Designing an antibody against a Streptomyces UbiC transcription regulator-associated domain-containing protein

Target sequence: MLEVAEVLPPADVAEALNLPEGGSAVLRHQLLLMDDEPAELVKSYHPLEIARGTAITERRRITGGTPALLADLGHPPRLSVDRVSARVPTQEQYKALRLPSDLPVLRTLRVVYSDDERPIEATVMVKAGHLYELQYEFTPD

Starting antibody Fv, each chain numbered sequentially: VH: QVQLQQSGADLVRPGASVKLSCTASGFFFSAYYMHWVKQRPEQGLEWIGRILSLDDSIKYAPKFQDKATLTADTSSNTAYLQLSSLTSEDTAVYYCGRSTSESSWGQGTTLTVSS VL: DIVMTQSQKLMSTSVGDRVSITCKASQIINNDLAWYQQKPGQSPKPLIYLASRRQTGVPDRFTGSGSGTDFTLTINNVQSDDLADYFCLQLKDDPLTFGAGTKLELK

This is the structural model for those sequences.
Amino acid sequence: MLEVAEVLPPADVAEALNLPEGGSAVLRHQLLLMDDEPAELVKSYHPLEIARGTAITERRRITGGTPALLADLGHPPRLSVDRVSARVPTQEQYKALRLPSDLPVLRTLRVVYSDDERPIEATVMVKAGHLYELQYEFTPD
Amino acid sequence: QVQLQQSGADLVRPGASVKLSCTASGFFFSAYYMHWVKQRPEQGLEWIGRILSLDDSIKYAPKFQDKATLTADTSSNTAYLQLSSLTSEDTAVYYCGRSTSESSWGQGTTLTVSS
Amino acid sequence: DIVMTQSQKLMSTSVGDRVSITCKASQIINNDLAWYQQKPGQSPKPLIYLASRRQTGVPDRFTGSGSGTDFTLTINNVQSDDLADYFCLQLKDDPLTFGAGTKLELK
Repeated sequence: MLEVAEVLPPADVAEALNLPEGGSAVLRHQLLLMDDEPAELVKSYHPLEIARGTAITERRRITGGTPALLADLGHPPRLSVDRVSARVPTQEQYKALRLPSDLPVLRTLRVVYSDDERPIEATVMVKAGHLYELQYEFTPD
Repeated sequence: QVQLQQSGADLVRPGASVKLSCTASGFFFSAYYMHWVKQRPEQGLEWIGRILSLDDSIKYAPKFQDKATLTADTSSNTAYLQLSSLTSEDTAVYYCGRSTSESSWGQGTTLTVSS
Repeated sequence: DIVMTQSQKLMSTSVGDRVSITCKASQIINNDLAWYQQKPGQSPKPLIYLASRRQTGVPDRFTGSGSGTDFTLTINNVQSDDLADYFCLQLKDDPLTFGAGTKLELK
């Protein structure tokens, strides 16, 4: 289920997006399912100056994907930075993900930058910590 | 620079249909909502509806649900307002607009419906 | 539908005055309010968006204030070029709705 609203974002999201004090963002909020079970809670935030009056605010899946849309809106994605942490679930996360007792969540804050290191999207992804792991592969030089 | 160029004034008979156009430049047309507004001197401004051509998302004000049809042609960056079963109450100036955080409006099209 | 009420239909003023034009929403619209200026024979010109932010190119003497249901457009140091109709637009919910307008004229 997709929800879209203008909201005051969490402090770390507001800071990551360089929003003005008290600035709002457009939230696209989804609960992702795997085999009909809650798998991931996703909150994507876009500054109002980018999102308002555009396809970003549609309460439907974005045709062609968000990266292409951002590029078409004049905000081509150039760099994405993930900050991953283990967290105690919020009450919302606990209920939405149907977490068994005292389990941590894996929280990723992904910030996408356009030209001139301008932040254009911040996405908070929350996964049950007992069901997911991160795998990295590197080719040594 | 955002620009919205509307079709010229039109004079039509009652009962006919008309299709007004709004051609956009200076932005990626299909990714922005395009709005239509009706203005009559004593009734003020009325929102007709909006269209997002990227996925054919269209919304009408209830008053215009059976009067107006919004379409768009992404290849020509043109939004259209079709008005059917015209009466004297459809005599008005019609504006198209792009409304994001900031707004841009076309110059307006005067439609006159006369017997 | 959200009704936007501008109780002042006509206001007379003089050059240099400060004028306040009000707009009231029938339900809470947060800050989803725009102000427009319209001169005879012209299309509406946007002035204010998000209740308080000026559109690019709008002089500093135009300021918007308010939130929730009560909104004000203030014009400081009125100039003859400011004589026009002014109206508000709510963008909170469909259908989008306009105030009936306030005409500003010179004494």

All structures and binding outcomes here are computed by a model rather than measured.

Is the heavy D55S/light D32H mutant going to bind the target worse? Prediction: No, better. Heavy Asp55 sits near the like charge of target Glu58, whereas serine hydrogen-bonds to it and, through the backbone, to target Arg60. Light Asp32 forms a salt bridge with target Arg52 but lies near target Glu6; histidine hydrogen-bonds to both and rests against target Leu48. Relief of charge repulsion probably helps, though neither swap can take the credit alone. This mutant becomes the reference, the design on which further swaps are made and judged.

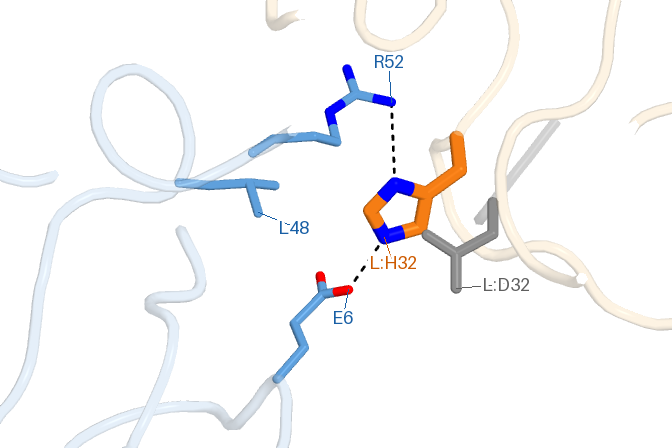
Light D32H, with the old side chain gray, the new one orange, and target Glu6, Leu48 and Arg52 blue. Here and below, any dashes link polar atoms that lie close in one sampled model; the text goes by what most predictions agree on, which may be fewer bonds.

Would you expect heavy A31K/light N31K to destabilise the complex? Prediction: Yes, it is likely destabilised, and severely. Heavy Lys31 keeps alanine's backbone hydrogen bond with target Ala55, trades contact with target Leu73 for Leu69, and adds a salt bridge to target Asp72. Light Lys31 loses asparagine's faint contact with target Glu6 and Leu48. The heavy position may tolerate bulk poorly, but the paired swaps leave the cause uncertain. The reference stands.

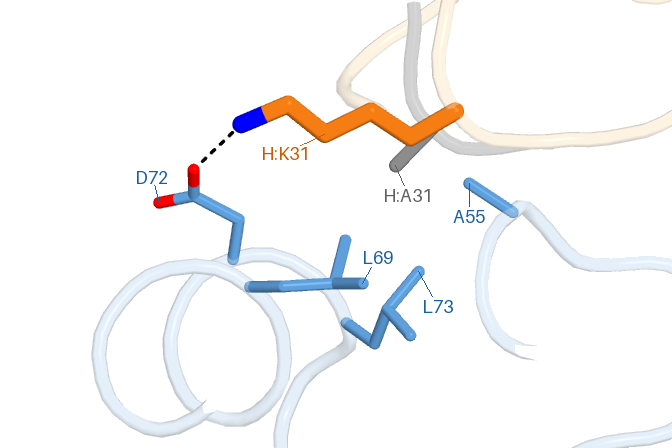
Heavy A31K with target Ala55, Leu69, Asp72 and Leu73.

Would you expect light L50Y to loosen the antibody's hold? Prediction: No, the hold is about unchanged. Like leucine, tyrosine lies against target Leu48 and Arg52, and it adds a hydrogen bond to the Leu48 backbone. Light Asn31 gains a bond to target Arg52, but light His32 and heavy Ser101 lose packing, so gains and losses may cancel. Leucine stays.

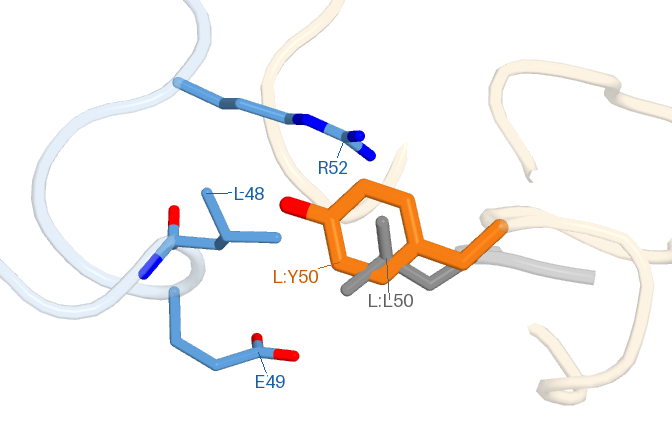
Light L50Y with target Leu48, Glu49 and Arg52.

Is heavy S55K harmful or helpful? Prediction: Very harmful, apparently. Serine bonds to target Glu58 and Arg60, while lysine cannot be placed reliably, so its contacts offer no explanation. A long, positive side chain may be unwelcome so near Arg60. Serine stays.

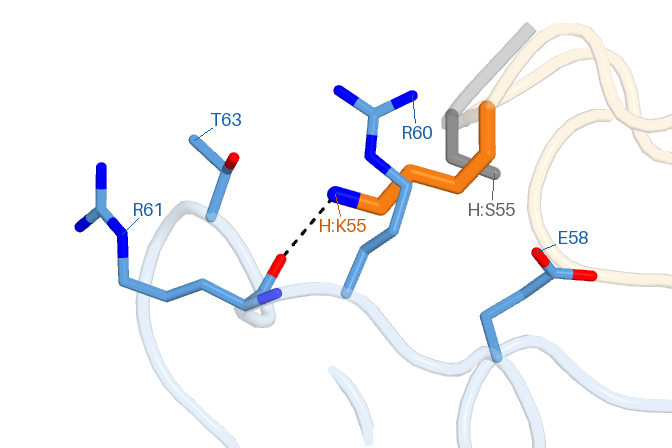
Heavy S55K with target Glu58, Arg60, Arg61 and Thr63.

If heavy A31G were made, would binding suffer? Prediction: No, binding would actually improve. Glycine keeps the backbone hydrogen bond with target Ala55 but gives up contact with target Leu73, and light Leu50 loses its packing against target Leu48. Those losses do not explain a gain; perhaps glycine lets the backbone settle more comfortably. This mutant becomes the reference.

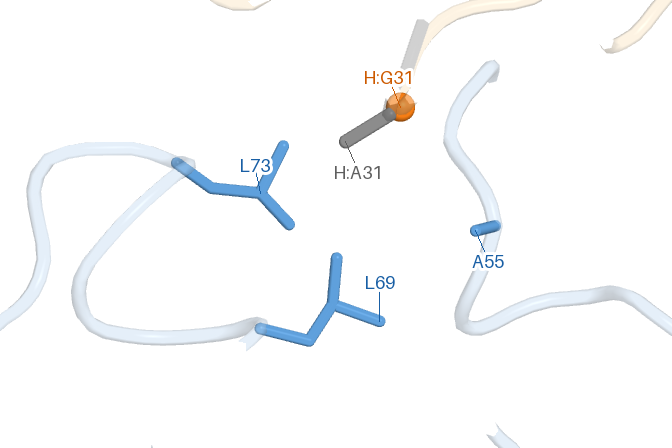
Heavy A31G with target Ala55, Leu69 and Leu73.

Is light H32Q positive, negative or null for affinity? Prediction: Null, most likely. Histidine hydrogen-bonds to and lies against target Glu6 and Arg52. Glutamine preserves the bond to Glu6 and the packing against Arg52, suggesting that another neutral, polar residue can serve here. The reference keeps histidine.

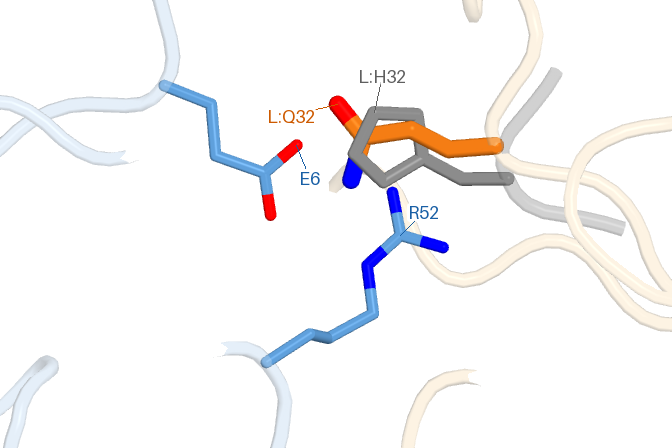
Light H32Q with target Glu6 and Arg52.

Is the heavy L54A mutant going to bind worse? Prediction: Yes, worse. Leucine only grazes target Ala55 and Leu69, but alanine makes no lasting contact, and heavy Tyr33 loses its packing against target Glu58. The larger side chain may support the surrounding interface, and it is retained.

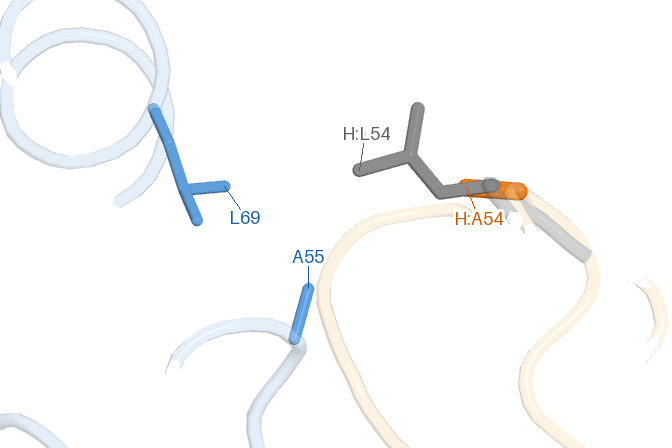
Heavy L54A with target Ala55 and Leu69.

Would you expect heavy S101N/light Y49H to destabilise the complex? Prediction: No, stability likely stays about the same. Heavy Ser101 rests against target Glu49, while asparagine only skims that residue and target Leu48 and Arg52. Light Tyr49, in the framework, has a slight contact with target Glu49 that histidine lacks. Little seems to depend on these contacts in this reference, and neither swap is kept.

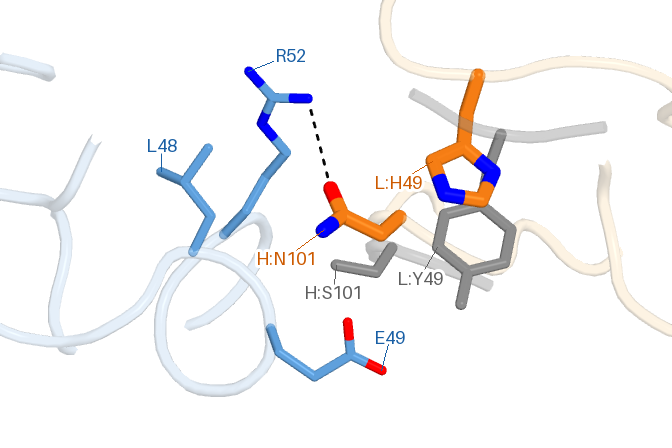
Heavy S101N/light Y49H with target Leu48, Glu49 and Arg52.

Would you expect light L91E to loosen the hold? Prediction: No, it tightens it. Leucine has no persistent contact with the target, whereas glutamate forms a salt bridge with target Arg52. Light Tyr49 also gains a hydrogen bond to target Glu49 and packing against both Glu49 and Arg52. The new charge pair and the better engaged tyrosine plausibly account for the gain. This mutant becomes the reference.

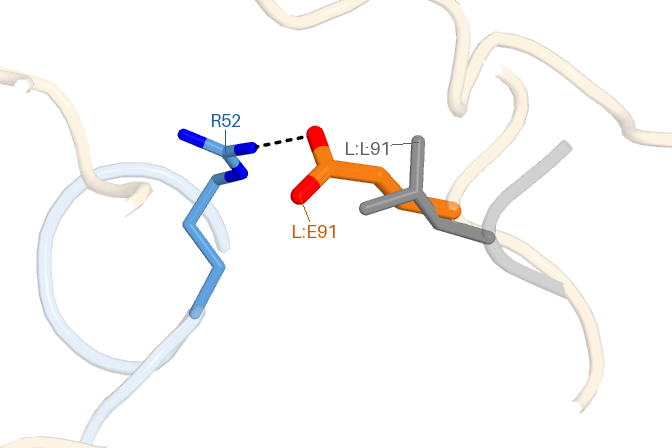
Light L91E with target Arg52.

Is light N31R harmful or helpful? Prediction: Neither, apparently. Asparagine brushes target Leu48, and arginine finds no stable partner. Tolerance of a positive charge here suggests that heavy Lys31 is the greater problem in the earlier double lysine mutant. Asparagine stays.

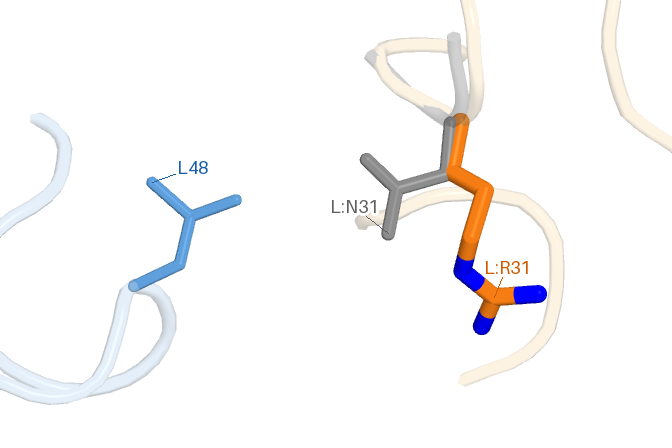
Light N31R with target Leu48.

If light H32D were made, would binding suffer? Prediction: Yes, it would. Restoring aspartate recovers the salt bridge with target Arg52, but sacrifices histidine's hydrogen bond to target Glu6 and its packing against target Glu6 and Leu48. Heavy Thr100 and light Tyr49 also lose contacts with Arg52. With light Glu91 already pairing with that arginine, another acid probably offers too little to offset repulsion from Glu6. This isolates histidine's advantage, at least in the present reference, and histidine stays.

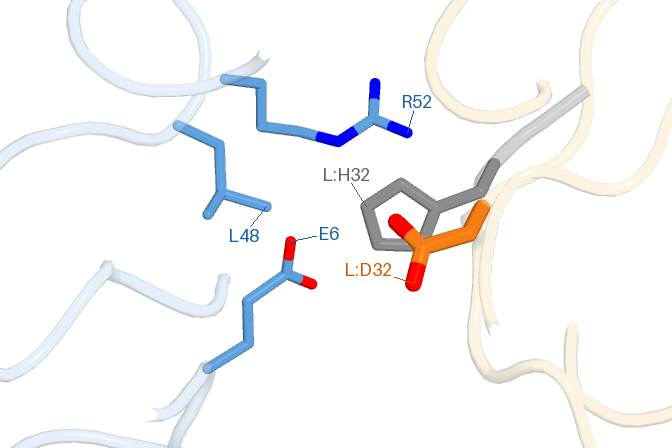
Light H32D with target Glu6, Leu48 and Arg52.

How would you rate heavy S99L for affinity: positive, negative or null? Prediction: Null, most likely. Serine and leucine both make only glancing contact with target Arg52 and Gly53, so the added hydrophobic bulk seems to go unused. The swap is dropped.

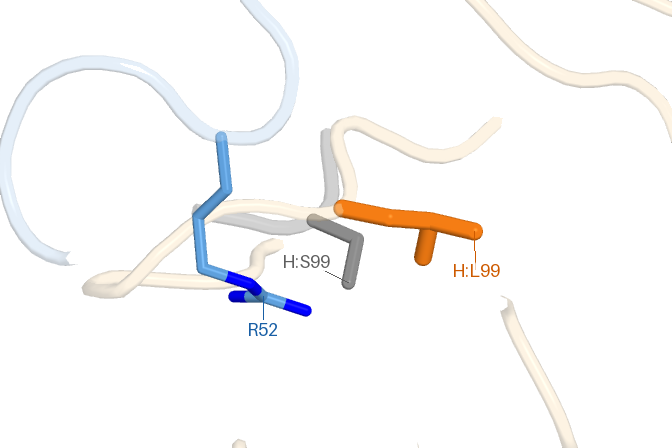
Heavy S99L with target Arg52.

Is the heavy S30A mutant going to bind worse? Prediction: No, about equally. Neither residue engages the target consistently, which fits a dispensable hydroxyl. The reference is unchanged.

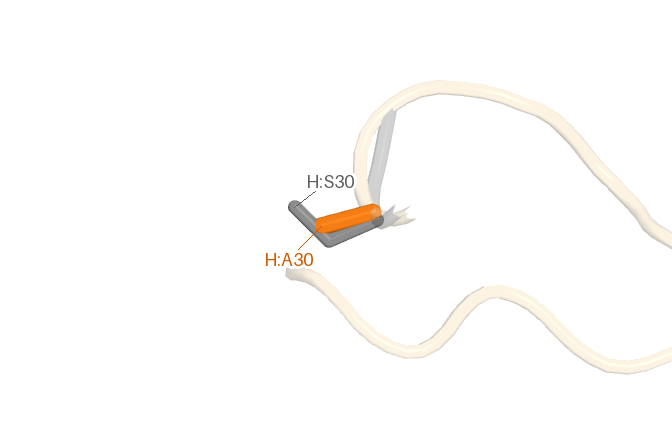
Heavy S30A, with no target residue near enough to be drawn.

Would you expect heavy F28N to destabilise the complex? Prediction: No, its stability is likely much the same. Phenylalanine lies against target Asp72, which asparagine hardly reaches, and heavy Ser55 loses its packing against target Arg60. An aromatic ring beside a carboxylate may contribute little to begin with. Phenylalanine stays.

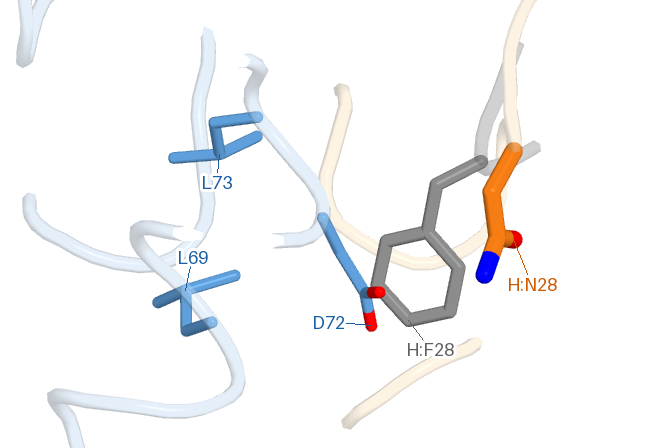
Heavy F28N with target Leu69, Asp72 and Leu73.

Would you expect light N31L to loosen the hold? Prediction: No, it is essentially unchanged. Asparagine's marginal contact with target Leu48 disappears, and leucine puts nothing in its place. As with arginine, the result suggests a position at the fringe of the interface. The swap is not kept.

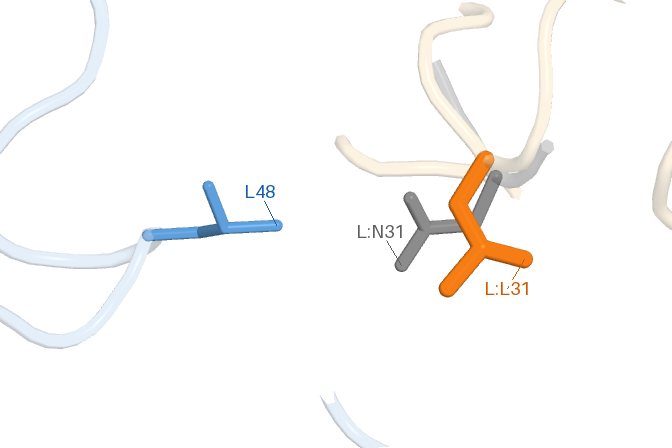
Light N31L with target Leu48.

The best design carries heavy A31G/D55S and light D32H/L91E, and is predicted to bind far better than the starting antibody, with a confidently modelled interface.

Final sequence: VH: QVQLQQSGADLVRPGASVKLSCTASGFFFSGYYMHWVKQRPEQGLEWIGRILSLSDSIKYAPKFQDKATLTADTSSNTAYLQLSSLTSEDTAVYYCGRSTSESSWGQGTTLTVSS VL: DIVMTQSQKLMSTSVGDRVSITCKASQIINNHLAWYQQKPGQSPKPLIYLASRRQTGVPDRFTGSGSGTDFTLTINNVQSDDLADYFCLQEKDDPLTFGAGTKLELK

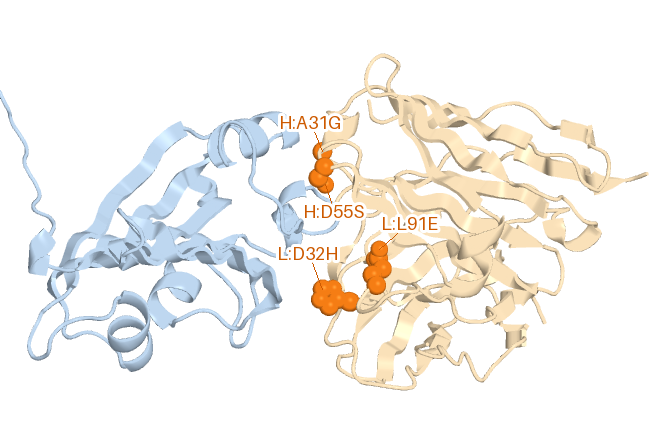
The whole final complex, with the target pale blue, the antibody pale orange, and side chains that differ from the start as orange spheres.

So what does this target want from a binder? The predictions favor matching its charges locally: an acid at light 91 to pair with target Arg52, a neutral hydrogen-bonding residue such as histidine or glutamine at light 32 beside target Glu6, and a small polar serine at heavy 55 near target Glu58 and Arg60. They also favor glycine at heavy 31, where the backbone meets target Ala55, and leucine over alanine at heavy 54.

Much of the remaining modelled interface rests on residues never varied alone. Heavy Tyr32, Tyr33, Leu52, Ser57 and Thr100 supply packing and hydrogen bonds along the target loop from Arg52 to Glu58, while light Tyr49 and Arg53 engage target Glu49. Leucine or tyrosine at light 50 can cover target Leu48 and Arg52.

The predictions argue against aspartate next to the target's glutamates, lysine at heavy 55, and probably lysine at heavy 31. They show little to gain from the swaps tried at heavy 28, 30 and 99 or light 31, and suggest that a new salt bridge pays only when the side chain also suits its neighbours.